Target, a tail assembly chaperone protein (possibly one domain of it) from an unclassified Caudoviricetes virus: MVILNLDKPRELKFSHKAMRQFCALTKTSVPELREAVQRYDLMATAVYCMLAAQDSSLTPNQVEDMLDELPVLEVYTKAVEAVSEALQGDEDAKEAPENEEENPPAAAGAGKEA

Starting design, a 72-residue minibinder: QTLMERLLERIDAAEEEGFSKSERINLKMQAWQLVENGASSAQVRAHFEGLKTERSKELFLELAREIRRAQQ

This is the structural model for those sequences.
């Protein structure tokens, strides 16, 4: 769960609704999402879509004002995490790391932290 | 073609009228919010007063008429 502390704690979740809106607004395809959010202007739009999907009263200007009160790197990092959860969560479960050992890998090399 | 799709497409076509990509995305967000909330014609008109330019107002009047028709 990705939380961004704005006027109150708010979840950043790239739900189907948020993703559909983001792609429609920016003309981004789903395969392009990871690259798109690397651009600050599109990253801010993605954050808006994620927030508005859960609170339809939010306006774009309100979200922009709230984001201006946070470090840019924090907002960016959280947005990237939310995109990764939306795109990789299911994939990670399936593609899994299967191979090596099990997570919580106890530990196999790189897997030990996960 | 849905009401939402028509509105977004109309705003994107406004590129030829000098609306930047950022302006178009912002207007599309506003239009999306109004449609999702079932905004009345009066609420849509009140929304215009926040717009800064005559071209934005004219564009939004066009969108407001589309929204009103779809709600009838």
């Amino acid at each position: 769960m990705v939380i961004l502390n704005l006027d109150k704690p708010r979840e950043l979740k790239f739900s189907h609704k948020a993703m559909r809106q983001f792609c429609a607004l920016t003309k981004t395809s789903v395969p392009e999402l990871r690259e798109a959010v690397q651009r600050y202007d599109l990253m801010a739009t993605a954050v808006y879509c994620m927030l508005a999907a859960q609170d339809s009263s939010l306006t774009p200007n309100q979200v922009e004002d709230m984001l201006d009160e946070l470090p840019v790197l924090e907002v960016y990092t959280k947005a990237v995490e939310a995109v990764s959860e939306a795109l990789q969560g299911d994939e990670d479960a399936k593609e899994a790391p299967e191979n090596e050992e099990e997570n919580p890998p106890a530990a196999a090399g790189a897997g030990k932290e996960a | 073609q849905t009401l939402m799709e028509r509105l977004l497409e109309r705003i994107d076509a406004a590129e030829e009228e000098g609306f930047s990509k950022s302006e178009r995305i912002n207007l599309k967000m506003q239009a999306w919010q109004l449609v999702e909330n079932g905004a009345s014609s009066a609420q849509v008109r009140a929304h215009f007063e926040g717009l800064k330019t005559e071209r934005s107002k004219e564009l939004f009047l066009e969108l407001a008429r589309e929204i009103r028709r779809a709600q009838q």

The site includes a helical stretch of the target around Ala24 and Leu25, helical residues Thr45 and Tyr48, and a loop from Ser56 to Thr59 that leads into Pro60 and Asn61. The binder meets it mainly with helix 2, where Ile25, Lys28, Met29 and Trp32 pack against the target and Gln33 hydrogen-bonds to the loop's backbone. From helix 1, the binder's Asp12 forms a salt bridge with target Lys27.

Every structure and binding effect described here is computed, not measured. Each round makes substitutions in the current lead, the best binder so far, and is compared with it.

## Round 1: positions 25 and 29

What do Ile25Gln and Met29Arg do in helix 2?

Prediction: The calculation disfavors the pair. Ile25 packed against target Thr45, and Met29 against target Leu25, Thr45, Tyr48 and Pro60, but the variant has no reliable pose. Polar side chains probably suit this largely nonpolar patch poorly, though either substitution could be responsible. The starting design stays.

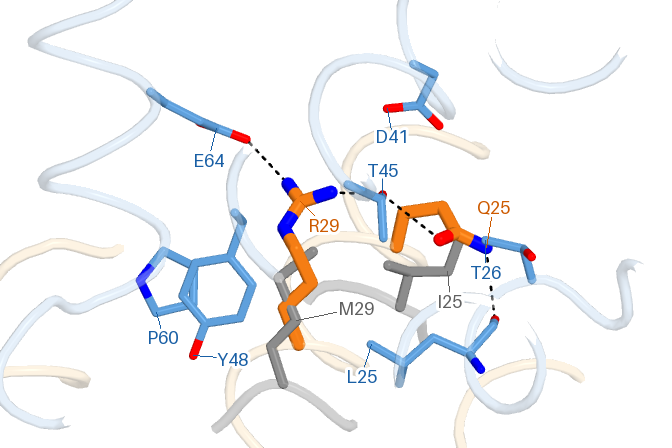
Met29Arg and Ile25Gln near target Leu25, Thr45, Tyr48 and Pro60, with old side chains gray, new ones orange and target residues blue. These views use one predicted model apiece and draw its polar contacts as dashes; the text follows the consensus of the predictions, so the two can differ.

## Round 2: position 28

How does Lys28Met fare in the same helix?

Prediction: Predicted binding is weaker, and the substitution is dropped. Lys28 both packed on target Leu25 and hydrogen-bonded to its backbone. Methionine offers a similar flexible chain without the charged, hydrogen-bonding tip, which may matter, although the variant cannot be placed with confidence.

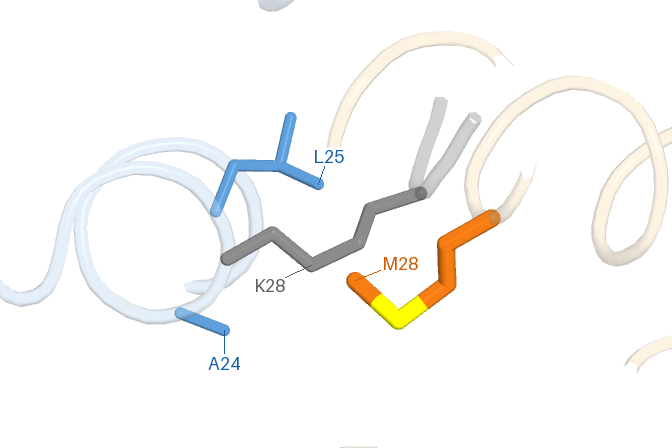
Lys28Met, laid onto the earlier pose, beside target Ala24 and Leu25.

## Round 3: positions 28 and 33

What happens with two aromatics, Lys28Trp and Gln33Phe?

Prediction: This variant is disfavored by the calculation and set aside. Lys28 reached the backbone of target Leu25, and Gln33 that of target Ser56 and Leu58. Rigid rings are unlikely to reproduce those hydrogen bonds, but no dependable pose shows what they do instead.

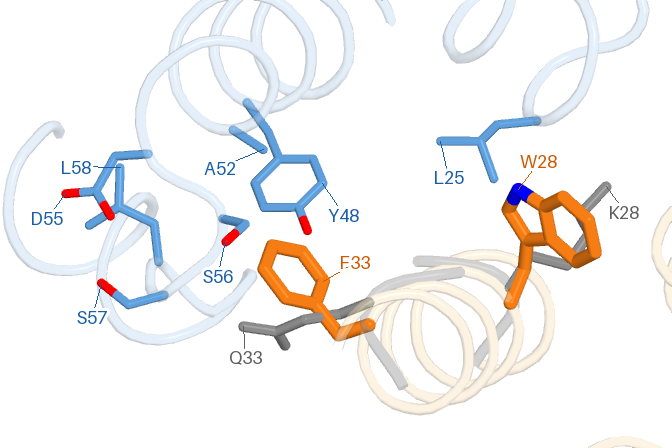
Gln33Phe and Lys28Trp, laid onto the earlier pose, near target Leu25, Ser56 and Leu58.

## Round 4: position 36

What about Glu36Leu, farther along helix 2?

Prediction: Predicted binding weakens, so Glu36 stays. It only grazed target Lys17, and the variant's placement is uncertain. Leucine may forfeit a loose attraction between opposite charges, but so slight a contact explains little.

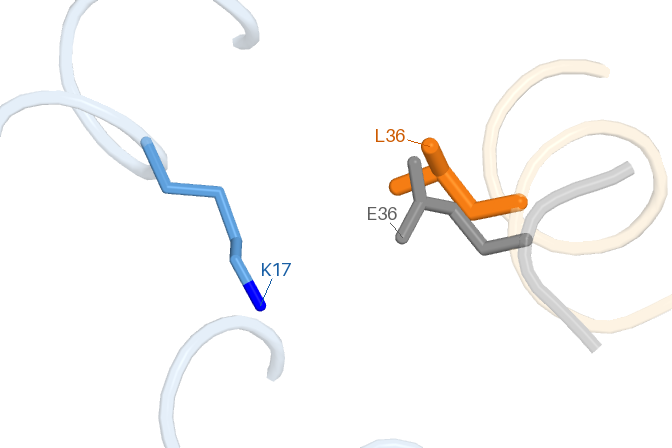
Glu36Leu beside target Lys17.

## Round 5: position 47

What does His47Asn do in helix 3?

Prediction: The calculation strongly favors it, and it becomes the current lead. His47 had no lasting target contact, while Asn47 brushes target Thr59. Elsewhere, the binder's Gln30 gains packing on target Pro60, and its Trp32 on target Leu25. The smaller side chain may let the binder settle more closely, since its own contact seems too light to explain the gain.

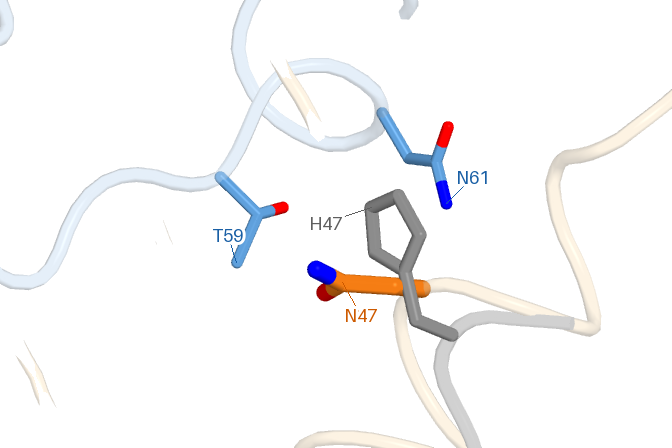
His47Asn near target Thr59 and Asn61, with the old binder laid onto the new pose.

## Round 6: positions 37 and 47

How do Asn37Lys in helix 2 and Asn47Phe in helix 3 fare together?

Prediction: Predicted binding is much weaker, and neither is kept. Lys37 retains asparagine's hydrogen bond to the backbone of target Ser56, packs on that residue and adds a bond to the backbone of target Leu58. However, Phe47 loses the touch on target Thr59, and the binder's Gln30 leaves target Pro60. A ring at 47 may undo the closer fit, though the pair cannot be separated.

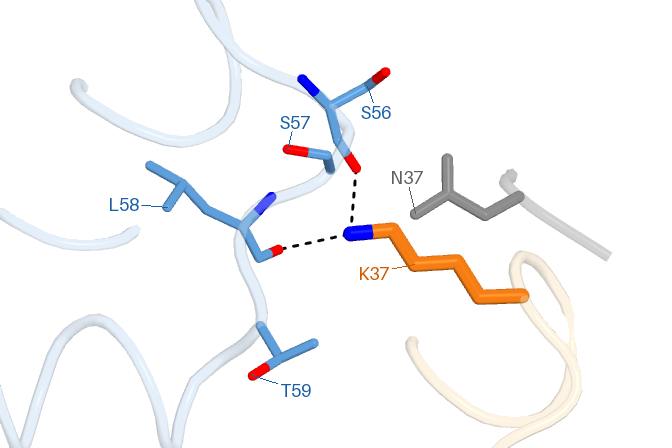
Asn37Lys beside target Ser56, Ser57, Leu58 and Thr59.

## Round 7: positions 28 and 46

What follows from Lys28Gln with Ala46Glu, in helix 3?

Prediction: The pair is heavily disfavored by the calculation, leaving the lead unchanged. No trustworthy pose emerges. Glutamine can donate a hydrogen bond but is shorter than lysine and uncharged, so it may serve target Leu25 less well. Ala46 had no regular target contact, and the effect of glutamate there is unknown.

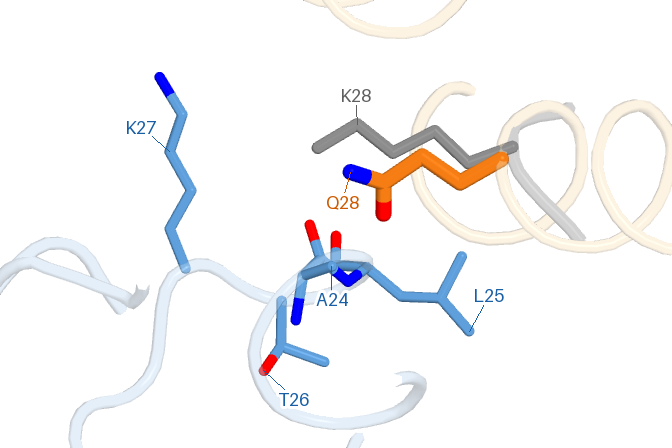
Lys28Gln, laid onto the earlier pose, beside target Ala24, Leu25, Thr26 and Lys27.

## Round 8: positions 30 and 47

What do two tyrosines, Gln30Tyr and Asn47Tyr, bring?

Prediction: They give much weaker predicted binding and are discarded. Tyr30 packs on target Pro60 as glutamine did, Tyr47 packs on target Thr59, and the binder's Gln33 gains a hydrogen bond to target Tyr48. Yet the binder's Met29 loses target Leu25, and its Lys21 approaches the like-charged target Arg39. The added bulk may shift the binder unfavorably.

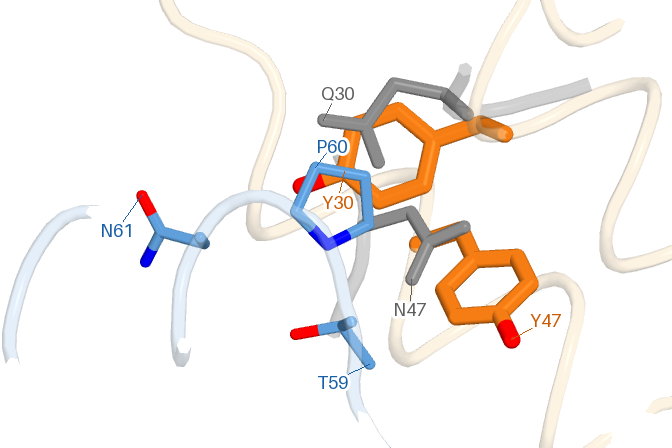
Gln30Tyr and Asn47Tyr near target Thr59, Pro60 and Asn61.

## Round 9: positions 33 and 47

How does the binder respond to Gln33Ile and Asn47Asp?

Prediction: The calculation disfavors them, and the lead holds. Gln33 packed on target Thr59, whereas Ile33 only skims target Tyr48, Leu58, Thr59 and Pro60. Asp47 loses its touch on target Thr59, the binder's Asn37 loses its bond to target Ser56, and its Lys21 again nears target Arg39. Together these suggest a looser hold on the loop.

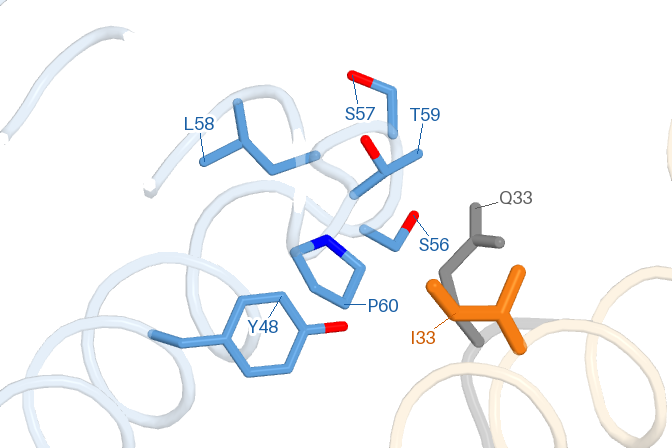
Gln33Ile beside target Tyr48 and residues Ser56 to Pro60.

## Round 10: positions 8 and 25

What is the effect of Leu8Tyr, in helix 1, with Ile25Asn?

Prediction: Predicted binding falls sharply, so both are dropped. Leu8 lightly touched target Ala24 and Ile25 packed on target Thr26 and Thr45, while the variant has no convincing pose. As in round 1, a polar amide at 25 may sacrifice useful packing, but again it has a companion substitution.

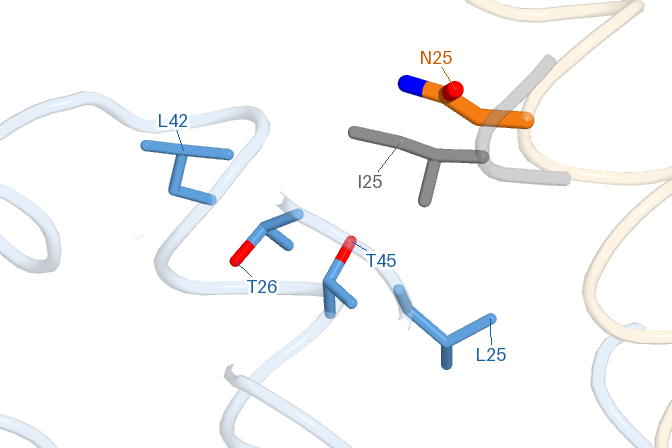
Ile25Asn near target Leu25, Thr26, Leu42 and Thr45.

## Round 11: position 21

What does Lys21Pro do early in helix 2?

Prediction: Predicted binding is weaker, and lysine stays. Lys21 grazed target Thr26, while proline makes no consistent contact. Proline also constrains the backbone, which might alter the start of the helix, but the contacts leave the cause open.

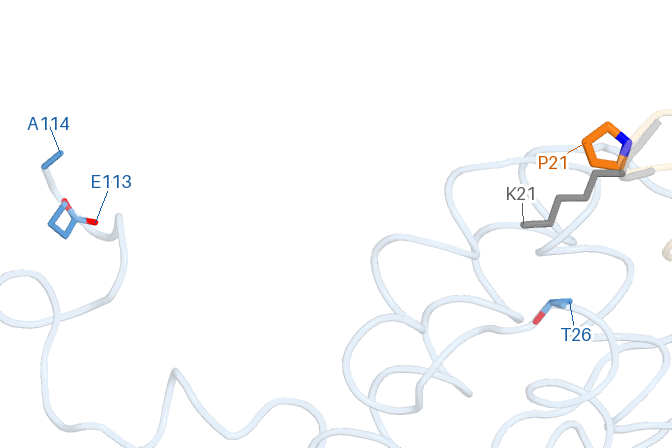
Lys21Pro with target Thr26, Glu113 and Ala114.

## Round 12: position 28

How does Lys28Trp fare alone?

Prediction: It is strongly disfavored by the calculation and is not adopted. Lysine's packing and hydrogen bond at target Leu25 give way to an unresolved pose. With methionine also disfavored alone, the likely preference is for a long, slender side chain with a charged tip.

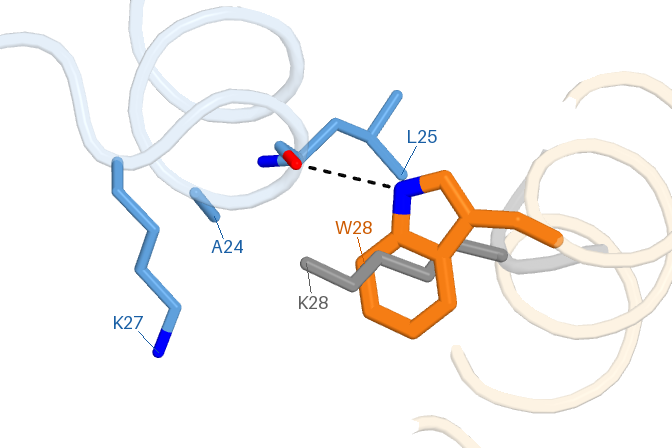
Lys28Trp beside target Ala24, Leu25 and Lys27.

## Round 13: positions 43 and 49

What comes of Gln43Leu and Glu49Asp in helix 3?

Prediction: Predicted binding is stronger, and the pair joins the current lead. Gln43 brushed target Thr59, and Leu43 also brushes target Ser56 and Ser57. Position 49 has no stable contact either way. The binder's Asn47 now packs on target Thr59, while its Asn26 and the backbone of its Gly50 hydrogen-bond to target Asn61.

Meanwhile the binder loses Ile25's packing on target Thr45 and the backbone bonds made by Lys28 and Asn37. A shift toward target Thr59 and Asn61 seems to outweigh those losses, though neither substitution can be credited alone.

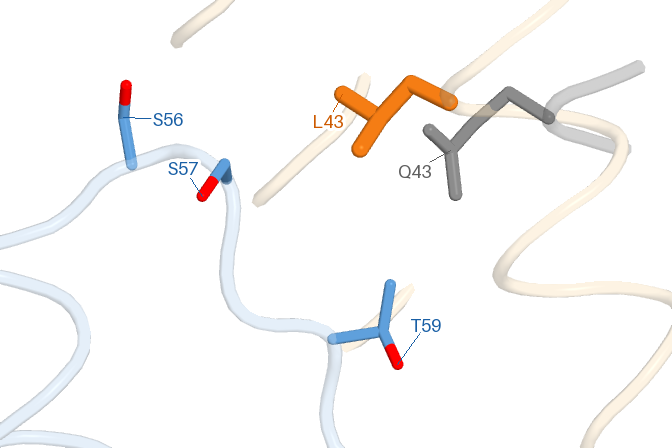
Gln43Leu beside target Ser56, Ser57 and Thr59.

## Round 14: position 50

What happens with Gly50Asp in helix 3?

Prediction: The calculation disfavors it by a wide margin, so glycine stays. Asp50 keeps the backbone bond to target Asn61, packs on it and hydrogen-bonds to target Thr59. But the binder's Asn26 and Gln30 lose their bonds to target Asn61, and its Lys28 stops packing on target Leu25. A side chain here may gain local contacts at the cost of displacing helix 2.

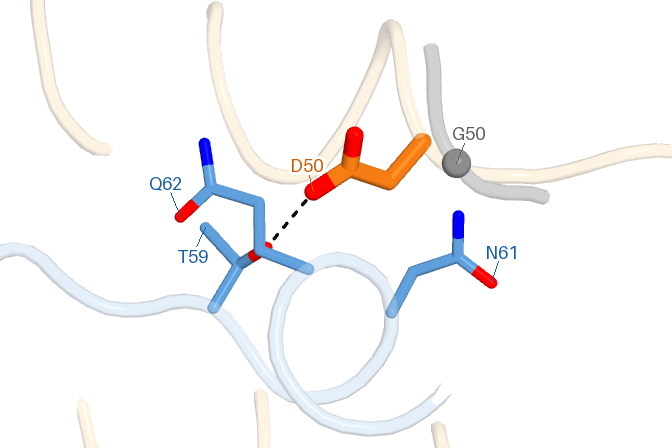
Gly50Asp near target Thr59, Asn61 and Gln62.

## Round 15: positions 26 and 52

How do Asn26Tyr in helix 2 and Lys52Leu in a loop fare?

Prediction: The pair is favored by the calculation and becomes the current lead. Asn26 hydrogen-bonded to target Asn61, while Tyr26 bonds to that residue's backbone and packs on target Pro60. Position 52 has no persistent contact before or after. The binder's Lys28 and Asn37 regain their backbone bonds, while its Gln30 and Gly50 lose theirs to target Asn61. A ring against proline is a plausible benefit, but it is not tested alone.

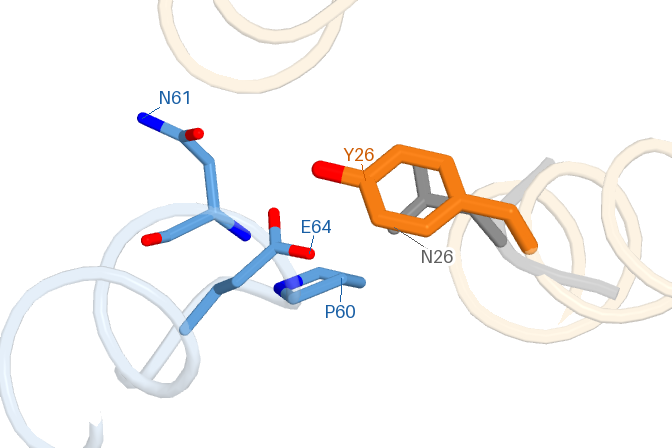
Asn26Tyr beside target Pro60, Asn61 and Glu64.

## Round 16: positions 28 and 29

What do Lys28Trp and Met29Val do side by side?

Prediction: Predicted binding is far weaker, and the lead is retained. Lys28 held target Leu25 and Met29 packed on target Tyr48 and Pro60, but the variant has no credible pose. Valine may be too short to fill methionine's place, although round 12 suggests tryptophan could explain the loss by itself.

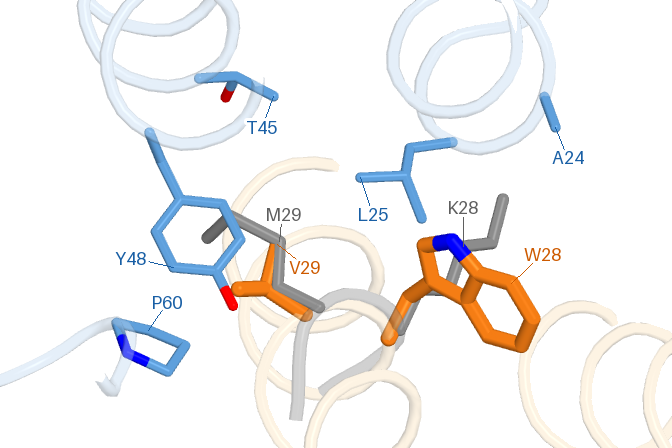
Met29Val and Lys28Trp, laid onto the earlier pose, near target Leu25, Thr45, Tyr48 and Pro60.

## The resulting design

The best design overall comes from round 15 and carries Asn26Tyr, Gln43Leu, His47Asn, Glu49Asp and Lys52Leu. Its modelled interface is confident, and its predicted binding is much stronger than at the start.

Final sequence: QTLMERLLERIDAAEEEGFSKSERIYLKMQAWQLVENGASSALVRANFDGLLTERSKELFLELAREIRRAQQ

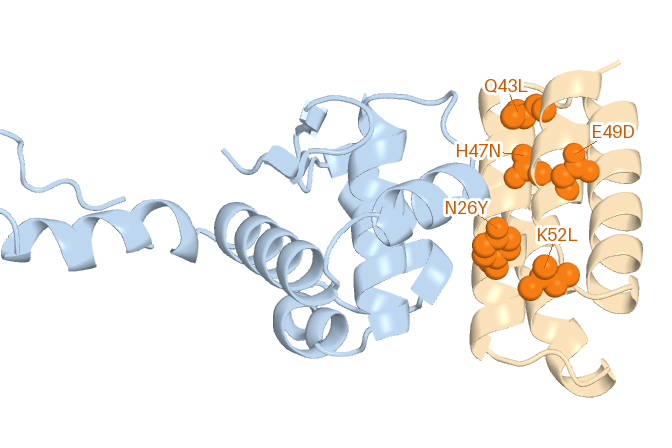
The final complex, with the target pale blue, the binder pale orange and side chains that differ from the start as orange spheres.

## What does this target want?

The predictions favor a binder whose helix 2 carries the interface with nonpolar packing: Ile25 on target Thr45, Met29 on target Tyr48 and Pro60, and Trp32 on target Gln21, Ala24 and Leu25. The binder's Tyr26 and Gln30 also cover target Pro60.

Around that core, the favored design uses hydrogen-bond donors to reach the target's backbone: Lys28 to target Leu25, Gln33 to target Ser56 and Leu58, Asn37 to target Ser56, and Tyr26 to target Asn61. Its Asp12 pairs with target Lys27. In helix 3, the calculations favor a small, neutral asparagine at 47, against target Thr59, and glycine over aspartate at 50.

The single substitutions argue against methionine or tryptophan at binder position 28, leucine at 36 and proline at 21. With less certainty, the paired ones argue against polar residues at 25, arginine or valine at 29, nonpolar residues at 33, and rings or a negative charge at 47. Throughout, the predictions favor keeping the whole interface seated over adding contacts at a single position.